The target was a DUF3151 domain-containing protein from Actinomycetota.

Target sequence: MSEERSIGLSSNGPPETVLPPPPEPLTEALAVAVGRDAVASVVAGYPTWSVAWAALGDHGRDDLERYAAYRVGYHRGLDLLRHSGWRGSGYVRWAFEPNRGFLRCLVGLRTAAEAIGEQDETERIDVFIDQLDPGWDRQTNLDANDAGDLS

Starting antibody Fv, numbered sequentially along each chain: VH: QVQLVQSGGGLVQPGGSLRVSCAASGFTLSDAIMDWVRQAPGKGFEWVGRSLRKSLGYTTEYAASVRGRFTISRHTSEDLLYLELNTVKTEDTAVYFCARHHLIKRYGIKTVSGFDIWGQGTMVTVSS VL: DIQMTQSPSSVSASVGDRVIITCRASQGIYKKLAWYQQKPGRAPRLLIYDASKLLSGVPSRFSGRGSGTEFTLTINSLQPEDFATYYCQQYFDLPFTFGGGTKVEIK

The predicted pose of the binder on its target:
């Protein structure tokens, strides 16, 4: 009697969730924020947005700071996924830019969890990522940026 | 053609003041994040400060060595960038460059990197 | 402040040589590092951003690699126009800081 969330089969395949794009003021503030204090100030103004917490996690001073920032961003990302129609299953893919803040938090959390010895969480996250974006090459995509020179 | 053309500078006594100007061509200065970077004779570079773009109110940030003494501002026409050097010290002797922040896209978000366009430099000499 | 240490401070090389310049950060800066070329009496020229990405118009003989605290600039097959001083710069945290430079001289 367990109820797994079913993926509705349609003419277009399994469901795909794309998060709303971050507000332009948030992305503009992040664009110019340099250093941990500046990023933390942006997060204080936009605490519900995973992309802000991903940036703060990137400036974590140790594994616990990174863990905490990515954990919050992951949790806030789950809230936003629910508001976007996600029902616990289906794809949330890196190919769509608005999803990247959430996925960055999830990978960051996985790395931080491993560093502090939280093995069960590390394994859970790996399974979860594989469900969200099957075949995602995390190493290649996180090392490669989008288009470079915008000037 | 994108370029930055500087003017001003010269000799100033310790405790004095002067202004260096920077004009852009080939791009809209008000849309750019602009920095000042200096190079003492025969030495490397030191970041002086920056002015964010118009959409962020031209907010400024300064290196600790110059904070409270130097001011970065924009002309009301929005086509000139200024560096005002006040209460200058002999340690302020350098070639001063204005530079445009290089904007890139990282993970779908615009962000700054280094400096892709530099002015020709303006020599400021602080000597008694 | 993040300290950037370059080595060597100078190198003597011939046209066609491979030149490797190293930059070390005093703390992790991810890939937020730029490389510049400066000729005497001139403004610096941005070559590489994000440690490894060539700016448009920069010859492919320039390459960069590294992350964290260790970075290298490689010039494959040095050309006469490459004799200059090279600087790294971090943009991970304010203040922005630069390496001390590496002068590439003709042997």
């Amino acid at each position: 009697m367990s109820e797994e969330r079913s993926i509705g089969l349609s003419s277009n395949g399994p469901p795909e969730t794309v998060l709303p794009p971050p507000p332009e003021p948030l992305t503009e503030a992040l664009a110019v924020a340099v250093g941990r204090d500046a990023v933390a100030s942006v997060v204080a103004g936009y605490p519900t947005w995973s992309v802000a917490w991903a940036a703060l996690g990137d400036h974590g001073r140790d594994d616990l700071e990174r863990y905490a920032a990515y954990r919050v961003g992951y949790h806030r990302g789950l809230d936003l996924l629910r508001h976007s129609g996600w029902r616990g299953s289906g794809y949330v893919r890196w190919a769509f830019e608005p999803n990247r803040g959430f996925l960055r938090c999830l990978v960051g959390l996985r790395t931080a969890a491993e560093a502090i010895g939280e093995q069960d969480e590390t394994e859970r996250i790996d399974v979860f990522i594989d469900q969200l974006d099957p075949g995602w090459d995390r190493q290649t995509n996180l090392d490669a940026n989008d288009a470079g020179d915008l000037s | 053609q994108v370029q930055l053309v500087q003017s001003g500078g010269g000799l100033v006594q310790p405790g004095g003041s002067l202004r260096v100007s920077c004009a852009a061509s080939g791009f809209t200065l008000s849309d750019a994040i602009m920095d000042w970077v200096r190079q003492a004779p025969g030495k490397g570079f030191e970041w002086v400060g920056r002015s964010l773009r118009k959409s962020l109110g031209y907010t400024t940030e300064y290196a600790a060595s110059v904070r409270g003494r130097f001011t970065i501002s924009r002309h009301t026409s929005e086509d000139l960038l200024y560096l005002e050097l006040n209460t200058v010290k002999t340690e302020d002797t350098a070639v001063y460059f204005c530079a445009r922040h290089h904007l890139i896209k990282r993970y779908g978000i615009k962000t700054v990197s280094g400096f892709d366009i530099w002015g020709q430099g303006t020599m400021v000499t602080v000597s008694s | 402040d993040i300290q950037m240490t370059q080595s060597p401070s100078s190198v003597s090389a011939s046209v066609g040589d491979r030149v490797i310049i190293t930059c070390r950060a005093s703390q992790g800066i991810y890939k937020k590092l730029a490389w510049y070329q400066q000729k005497p009496g001139r403004a610096p020229r941005l070559l590489i951003y994000d440690a490894s990405k060539l700016l448009s118009g920069v010859p492919s003989r320039f390459s960069g690699r590294g992350s964290g605290t260790e970075f290298t600039l490689t010039i494959n097959s040095l050309q006469p126009e490459d004799f200059a001083t090279y600087y790294c710069q971090q943009y991970f945290d304010l203040p922005f800081t630069f390496g001390g430079g590496t002068k590439v001289e003709i042997k």

All structures and outcomes described here were computed, and no affinity was measured.

The first variant combined heavy-chain R53N, in CDR-H2, with light-chain Y49R, in the framework. Predicted affinity decreased sharply relative to the starting design. Heavy-chain R53 had grazed target E28, and light-chain Y49 had grazed target G148 and D149. The variant could not be placed reliably on the target, so its contacts offered no explanation.

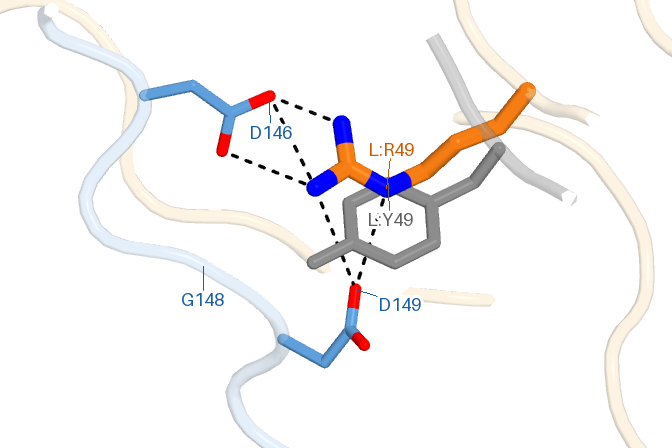
Light-chain Y49R near target D146, G148 and D149, with the old side chain gray, the new one orange and target residues blue, as in all close-ups. Each close-up shows one of several predicted models, with close polar atoms joined by dashes; a bond that most other predictions lack is treated as absent in the text.

With heavy-chain R53Q and light-chain D93L (CDR-L3), computed binding went down. The glutamine hydrogen-bonded to target E28, and the leucine rested against target G35 as the aspartate had. Elsewhere, light-chain K32 gained a hydrogen bond to target H59, while heavy-chain D116 lost one to target S151. Removing a positive charge beside E28 may have been costly, but neither mutation was tested alone.

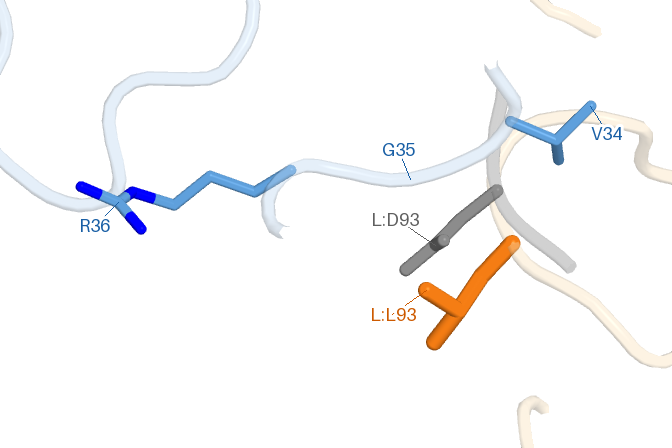
Light-chain D93L beside target V34, G35 and R36.

Heavy-chain K105N (CDR-H3) together with light-chain D93T was strongly disfavored by the calculation. The lysine had formed a salt bridge with target E97 and lain against target L150, and the aspartate had contacted target G35. No dependable pose emerged for the variant. A short, neutral asparagine cannot reproduce that salt bridge, a plausible but unproven cause.

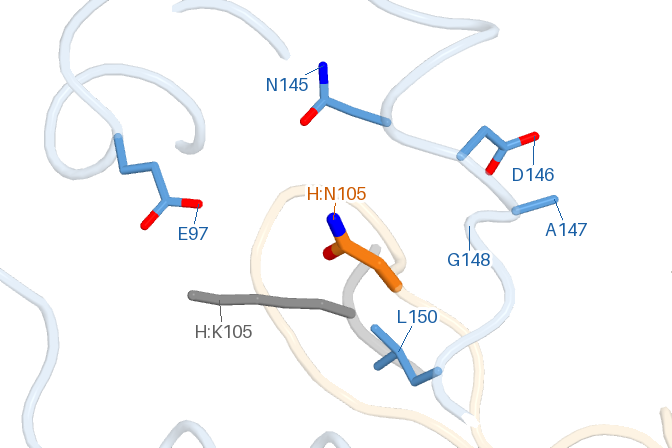
Heavy-chain K105N near target E97, N145, D146, A147, G148 and L150.

When heavy-chain L56F (CDR-H2) was paired with heavy-chain T111S (CDR-H3), the modelled interface improved. The phenylalanine kept the leucine's contacts with target E28 and V32 and reached A29 on the same helix, while the serine only brushed target A31. Heavy-chain K110 gained a salt bridge with E28. Heavy-chain H102 and V112 lost hydrogen bonds to target D149 and A31, respectively, and heavy-chain K105 no longer lay against target L150. Broader coverage of the helix or the new charge pair may have outweighed these losses. This variant became the running best.

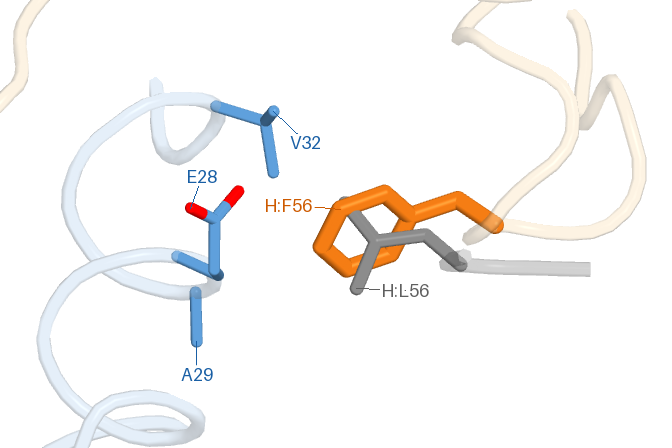
Heavy-chain L56F beside target E28, A29 and V32.

The predicted effect of heavy-chain R53Y alone was positive. In the running best, the arginine had formed a salt bridge with target E28. The tyrosine hydrogen-bonded to that residue instead and also packed against target V32. Heavy-chain I104 and K110 gained contacts with target G148 and A31, respectively. Tyrosine probably suited this spot by offering both a hydroxyl for the carboxylate and a ring for the neighboring nonpolar surface. The mutation was carried forward.

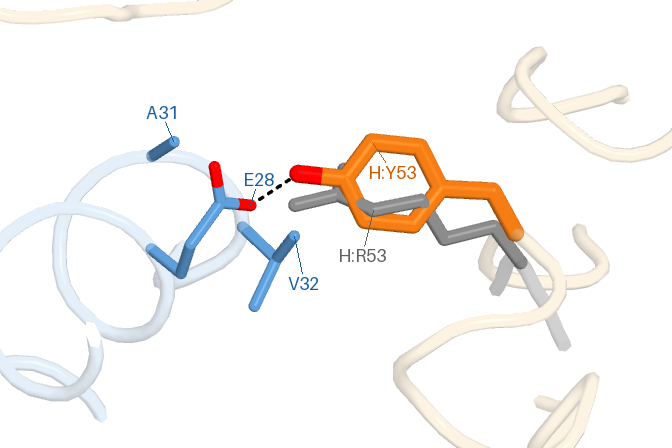
Heavy-chain R53Y beside target E28, A31 and V32.

Heavy-chain I33V, in CDR-H1, left predicted affinity essentially unchanged. Both side chains made only marginal contact with target V32, so removing a methyl group presumably mattered little. Heavy-chain V112 regained its backbone hydrogen bond with target A31, while light-chain K31 lost a salt bridge with target D143. The running best was retained.

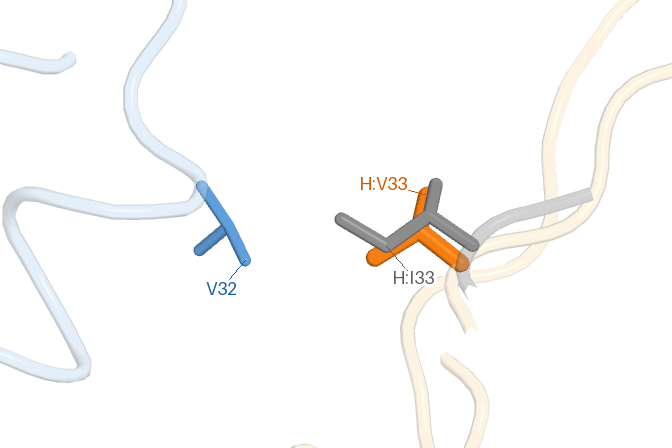
Heavy-chain I33V near target V32.

For heavy-chain F56S with light-chain D93E, computed binding held about level. The serine gave up the ring's packing against target E28, A29 and V32, keeping only a faint contact with V32. The glutamate skimmed target V34 and G35, whereas the aspartate had rested on G35. Unless the mutations offset each other, the ring contributed less here than its contacts suggested. Neither was kept.

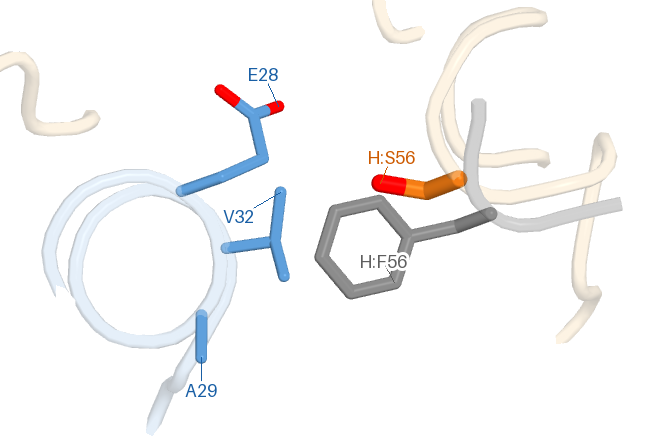
Heavy-chain F56S near target E28, A29 and V32.

Introduced on its own, light-chain Y49R caused predicted affinity to decrease. The tyrosine had lain at the margin of target G148 and D149. The arginine formed a salt bridge with target D146, and heavy-chain Y107 gained contact with target N145. These gains did not explain the outcome, although the cost of desolvating charged groups can cancel the benefit of pairing them.

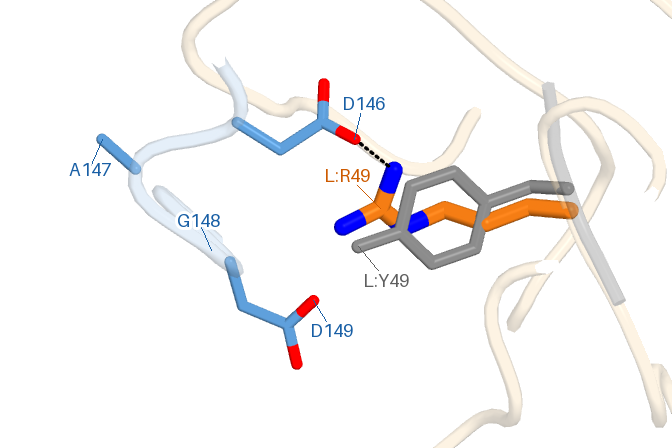
Light-chain Y49R near target D146, A147, G148 and D149.

The next variant carried heavy-chain Y107K (CDR-H3) and light-chain K31R (CDR-L1), and its modelled interface deteriorated markedly. The tyrosine had packed against target W94, R104 and L142 and hydrogen-bonded to the L142 backbone. In a shifted pose, the replacement lysine merely grazed target E97 and S151. Light-chain R31 touched target D143 without the former salt bridge. Heavy-chain K105 also lost its salt bridge with target E97, though light-chain K53 gained one with target D149. Losing the ring may have removed an anchor for CDR-H3.

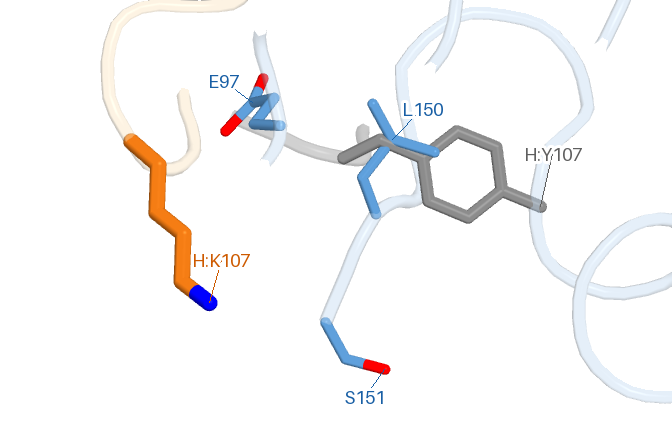
Heavy-chain Y107K with target E97, L150 and S151, the old binder superimposed on the new pose.

Heavy-chain Y53D plus light-chain Y91L (CDR-L3) had a large negative predicted effect. The aspartate made no lasting target contact, forfeiting the hydrogen bond to target E28 and the packing against V32. Heavy-chain K110 lost its salt bridge with E28 as well. Light-chain residue 91 remained at the fringe of target V34. A carboxylate near E28 was probably unfavorable, although the light-chain mutation could have contributed.

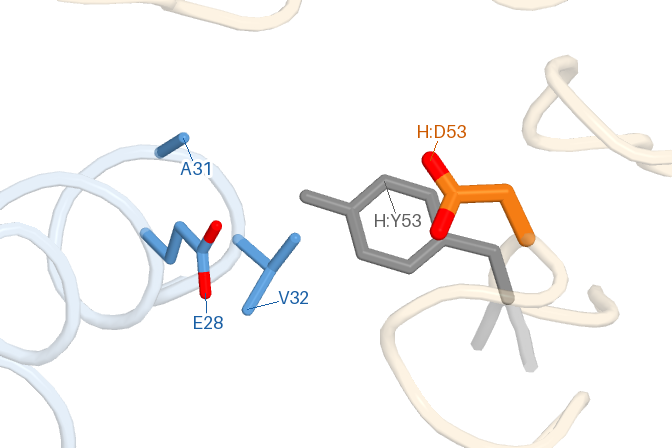
Heavy-chain Y53D near target E28, A31 and V32.

The calculation disfavored the adjacent heavy-chain mutations R106L and Y107R, both in CDR-H3. At position 106, a slight contact with target D146 gave way to packing against target N145. The new arginine at 107 preserved the packing and hydrogen bond with target L142, and its backbone hydrogen-bonded to D146, but the contacts with target W94 and R104 disappeared. Arginine may have been a poor substitute for an aromatic ring beside a tryptophan and another positive charge.

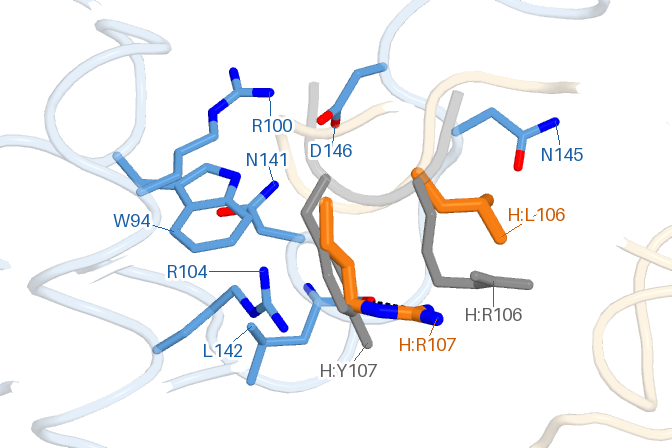
Heavy-chain Y107R and R106L near target W94, R100, R104, N141, L142, N145 and D146.

Computed binding went up with heavy-chain H101R (CDR-H3) and light-chain Y30T (CDR-L1). The histidine had made no persistent target contact, and the arginine only just reached target V34. The threonine lay against target D58, as the tyrosine had. Light-chain F92 gained contact with D58, while heavy-chain K110 lost contact with target A31. The smaller threonine may have made room for F92, but these modest changes did not clearly account for the gain. Both mutations entered the running best.

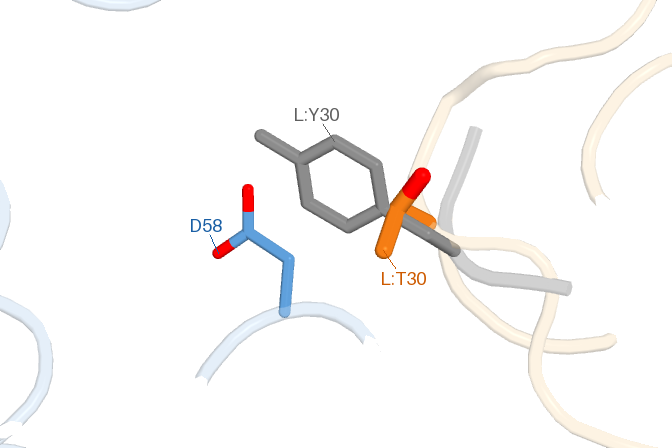
Light-chain Y30T beside target D58.

After heavy-chain F56I, the modelled interface was neither better nor worse to any clear degree. The isoleucine still packed against target V32 but no longer against E28 or A29. As with the serine variant, this suggested that the ring's wider coverage was dispensable once heavy-chain Y53 was present. The running best kept F56.

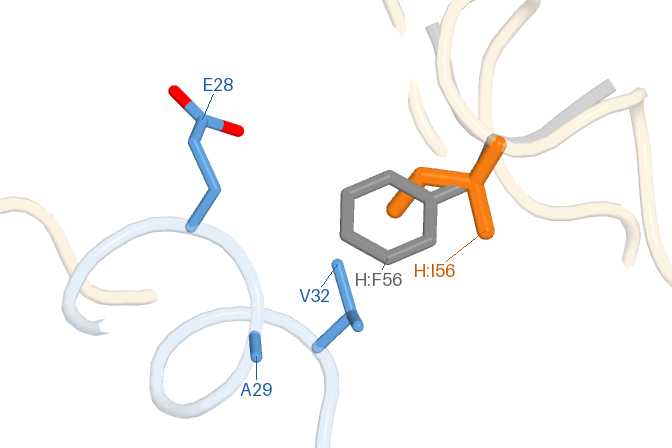
Heavy-chain F56I near target E28, A29 and V32.

Predicted affinity decreased for heavy-chain Y107I combined with heavy-chain D116E, both in CDR-H3. Neither new side chain held a target contact. The glutamate escaped the aspartate's like-charge proximity to target D149, but the isoleucine lost the packing against target W94, R104 and L142. The pose shifted, heavy-chain R50 and L52 lost their hold on target V32, and the salt bridge from heavy-chain K105 to target E97 broke. Other contacts formed along the target helix bearing E28, A31 and V32, apparently without compensating. Hydrophobicity alone seemed insufficient at position 107.

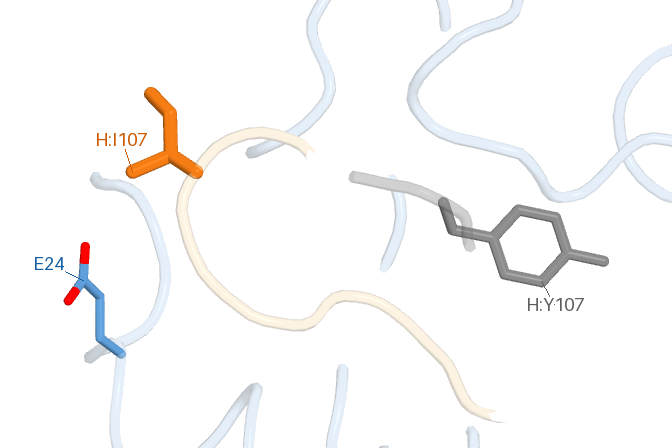
Heavy-chain Y107I with target E24, the old binder superimposed on the new pose.

With heavy-chain L103P and G108L, both in CDR-H3, computed binding went down steeply. L103 had packed against target L150 and shared a backbone hydrogen bond with it. Proline, which lacks an amide hydrogen and restricts the backbone, only brushed target D149 and L150. The leucine at 108 pressed against target E97 and R100, which the glycine had scarcely reached. Despite new light-chain contacts, heavy-chain R50, Y53 and K105 lost their polar interactions with target V32, E28 and E97, respectively. Either mutation could have distorted the loop.

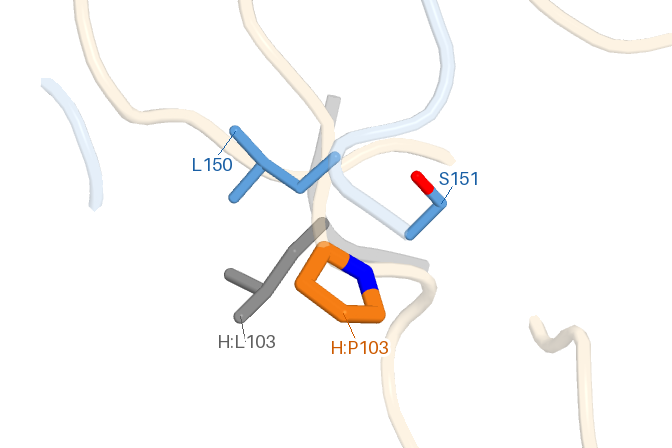
Heavy-chain L103P beside target L150 and S151.

The best design overall carried heavy-chain R53Y, L56F, H101R and T111S and light-chain Y30T. Its interface was modelled with confidence, and its predicted binding was far better than that of the starting design.

Final sequence: VH: QVQLVQSGGGLVQPGGSLRVSCAASGFTLSDAIMDWVRQAPGKGFEWVGRSLYKSFGYTTEYAASVRGRFTISRHTSEDLLYLELNTVKTEDTAVYFCARRHLIKRYGIKSVSGFDIWGQGTMVTVSS VL: DIQMTQSPSSVSASVGDRVIITCRASQGITKKLAWYQQKPGRAPRLLIYDASKLLSGVPSRFSGRGSGTEFTLTINSLQPEDFATYYCQQYFDLPFTFGGGTKVEIK

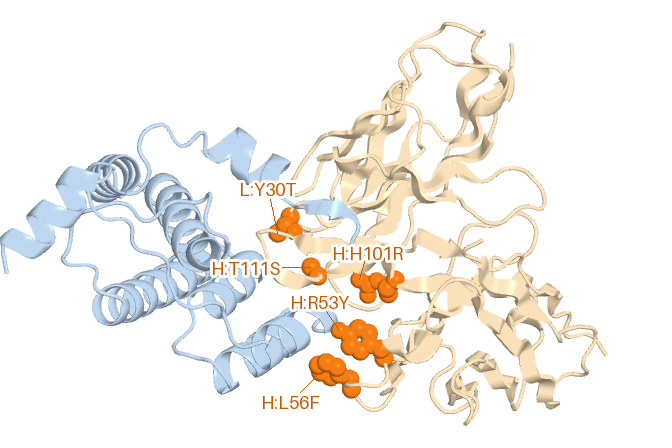
The final complex, with the target pale blue, the binder pale orange and side chains that differ from the start shown as orange spheres.

Taken together, the predictions favored covering the target helix at E28 and V32 with both polar and nonpolar groups. Heavy-chain Y53, the only improvement isolated by a single mutation, supplied a hydrogen-bonding aromatic side chain, supported by heavy-chain R50 at the V32 backbone, L52 against V32 and K110 paired with E28. Heavy-chain position 56 tolerated smaller residues.

In CDR-H3, the predictions favored an aromatic residue at 107 against target W94, R104 and L142, a positive charge at 105 for target E97, a nonpolar residue able to pair its backbone with target L150 at 103, and glycine at 108. These preferences rested on double mutants and were less certain. In the final model, light-chain F92, L94 and F96 provided hydrophobic packing around target V34, G35, D58 and H59, the small light-chain T30 lay against D58, and light-chain K31 paired with target D143.

The calculations argued against arginine at light-chain 49, despite its salt bridge. They also disfavored variants that placed an acid at heavy-chain 53, removed the charge at heavy-chain 105, replaced the ring at heavy-chain 107, or introduced proline and bulk at heavy-chain 103 and 108.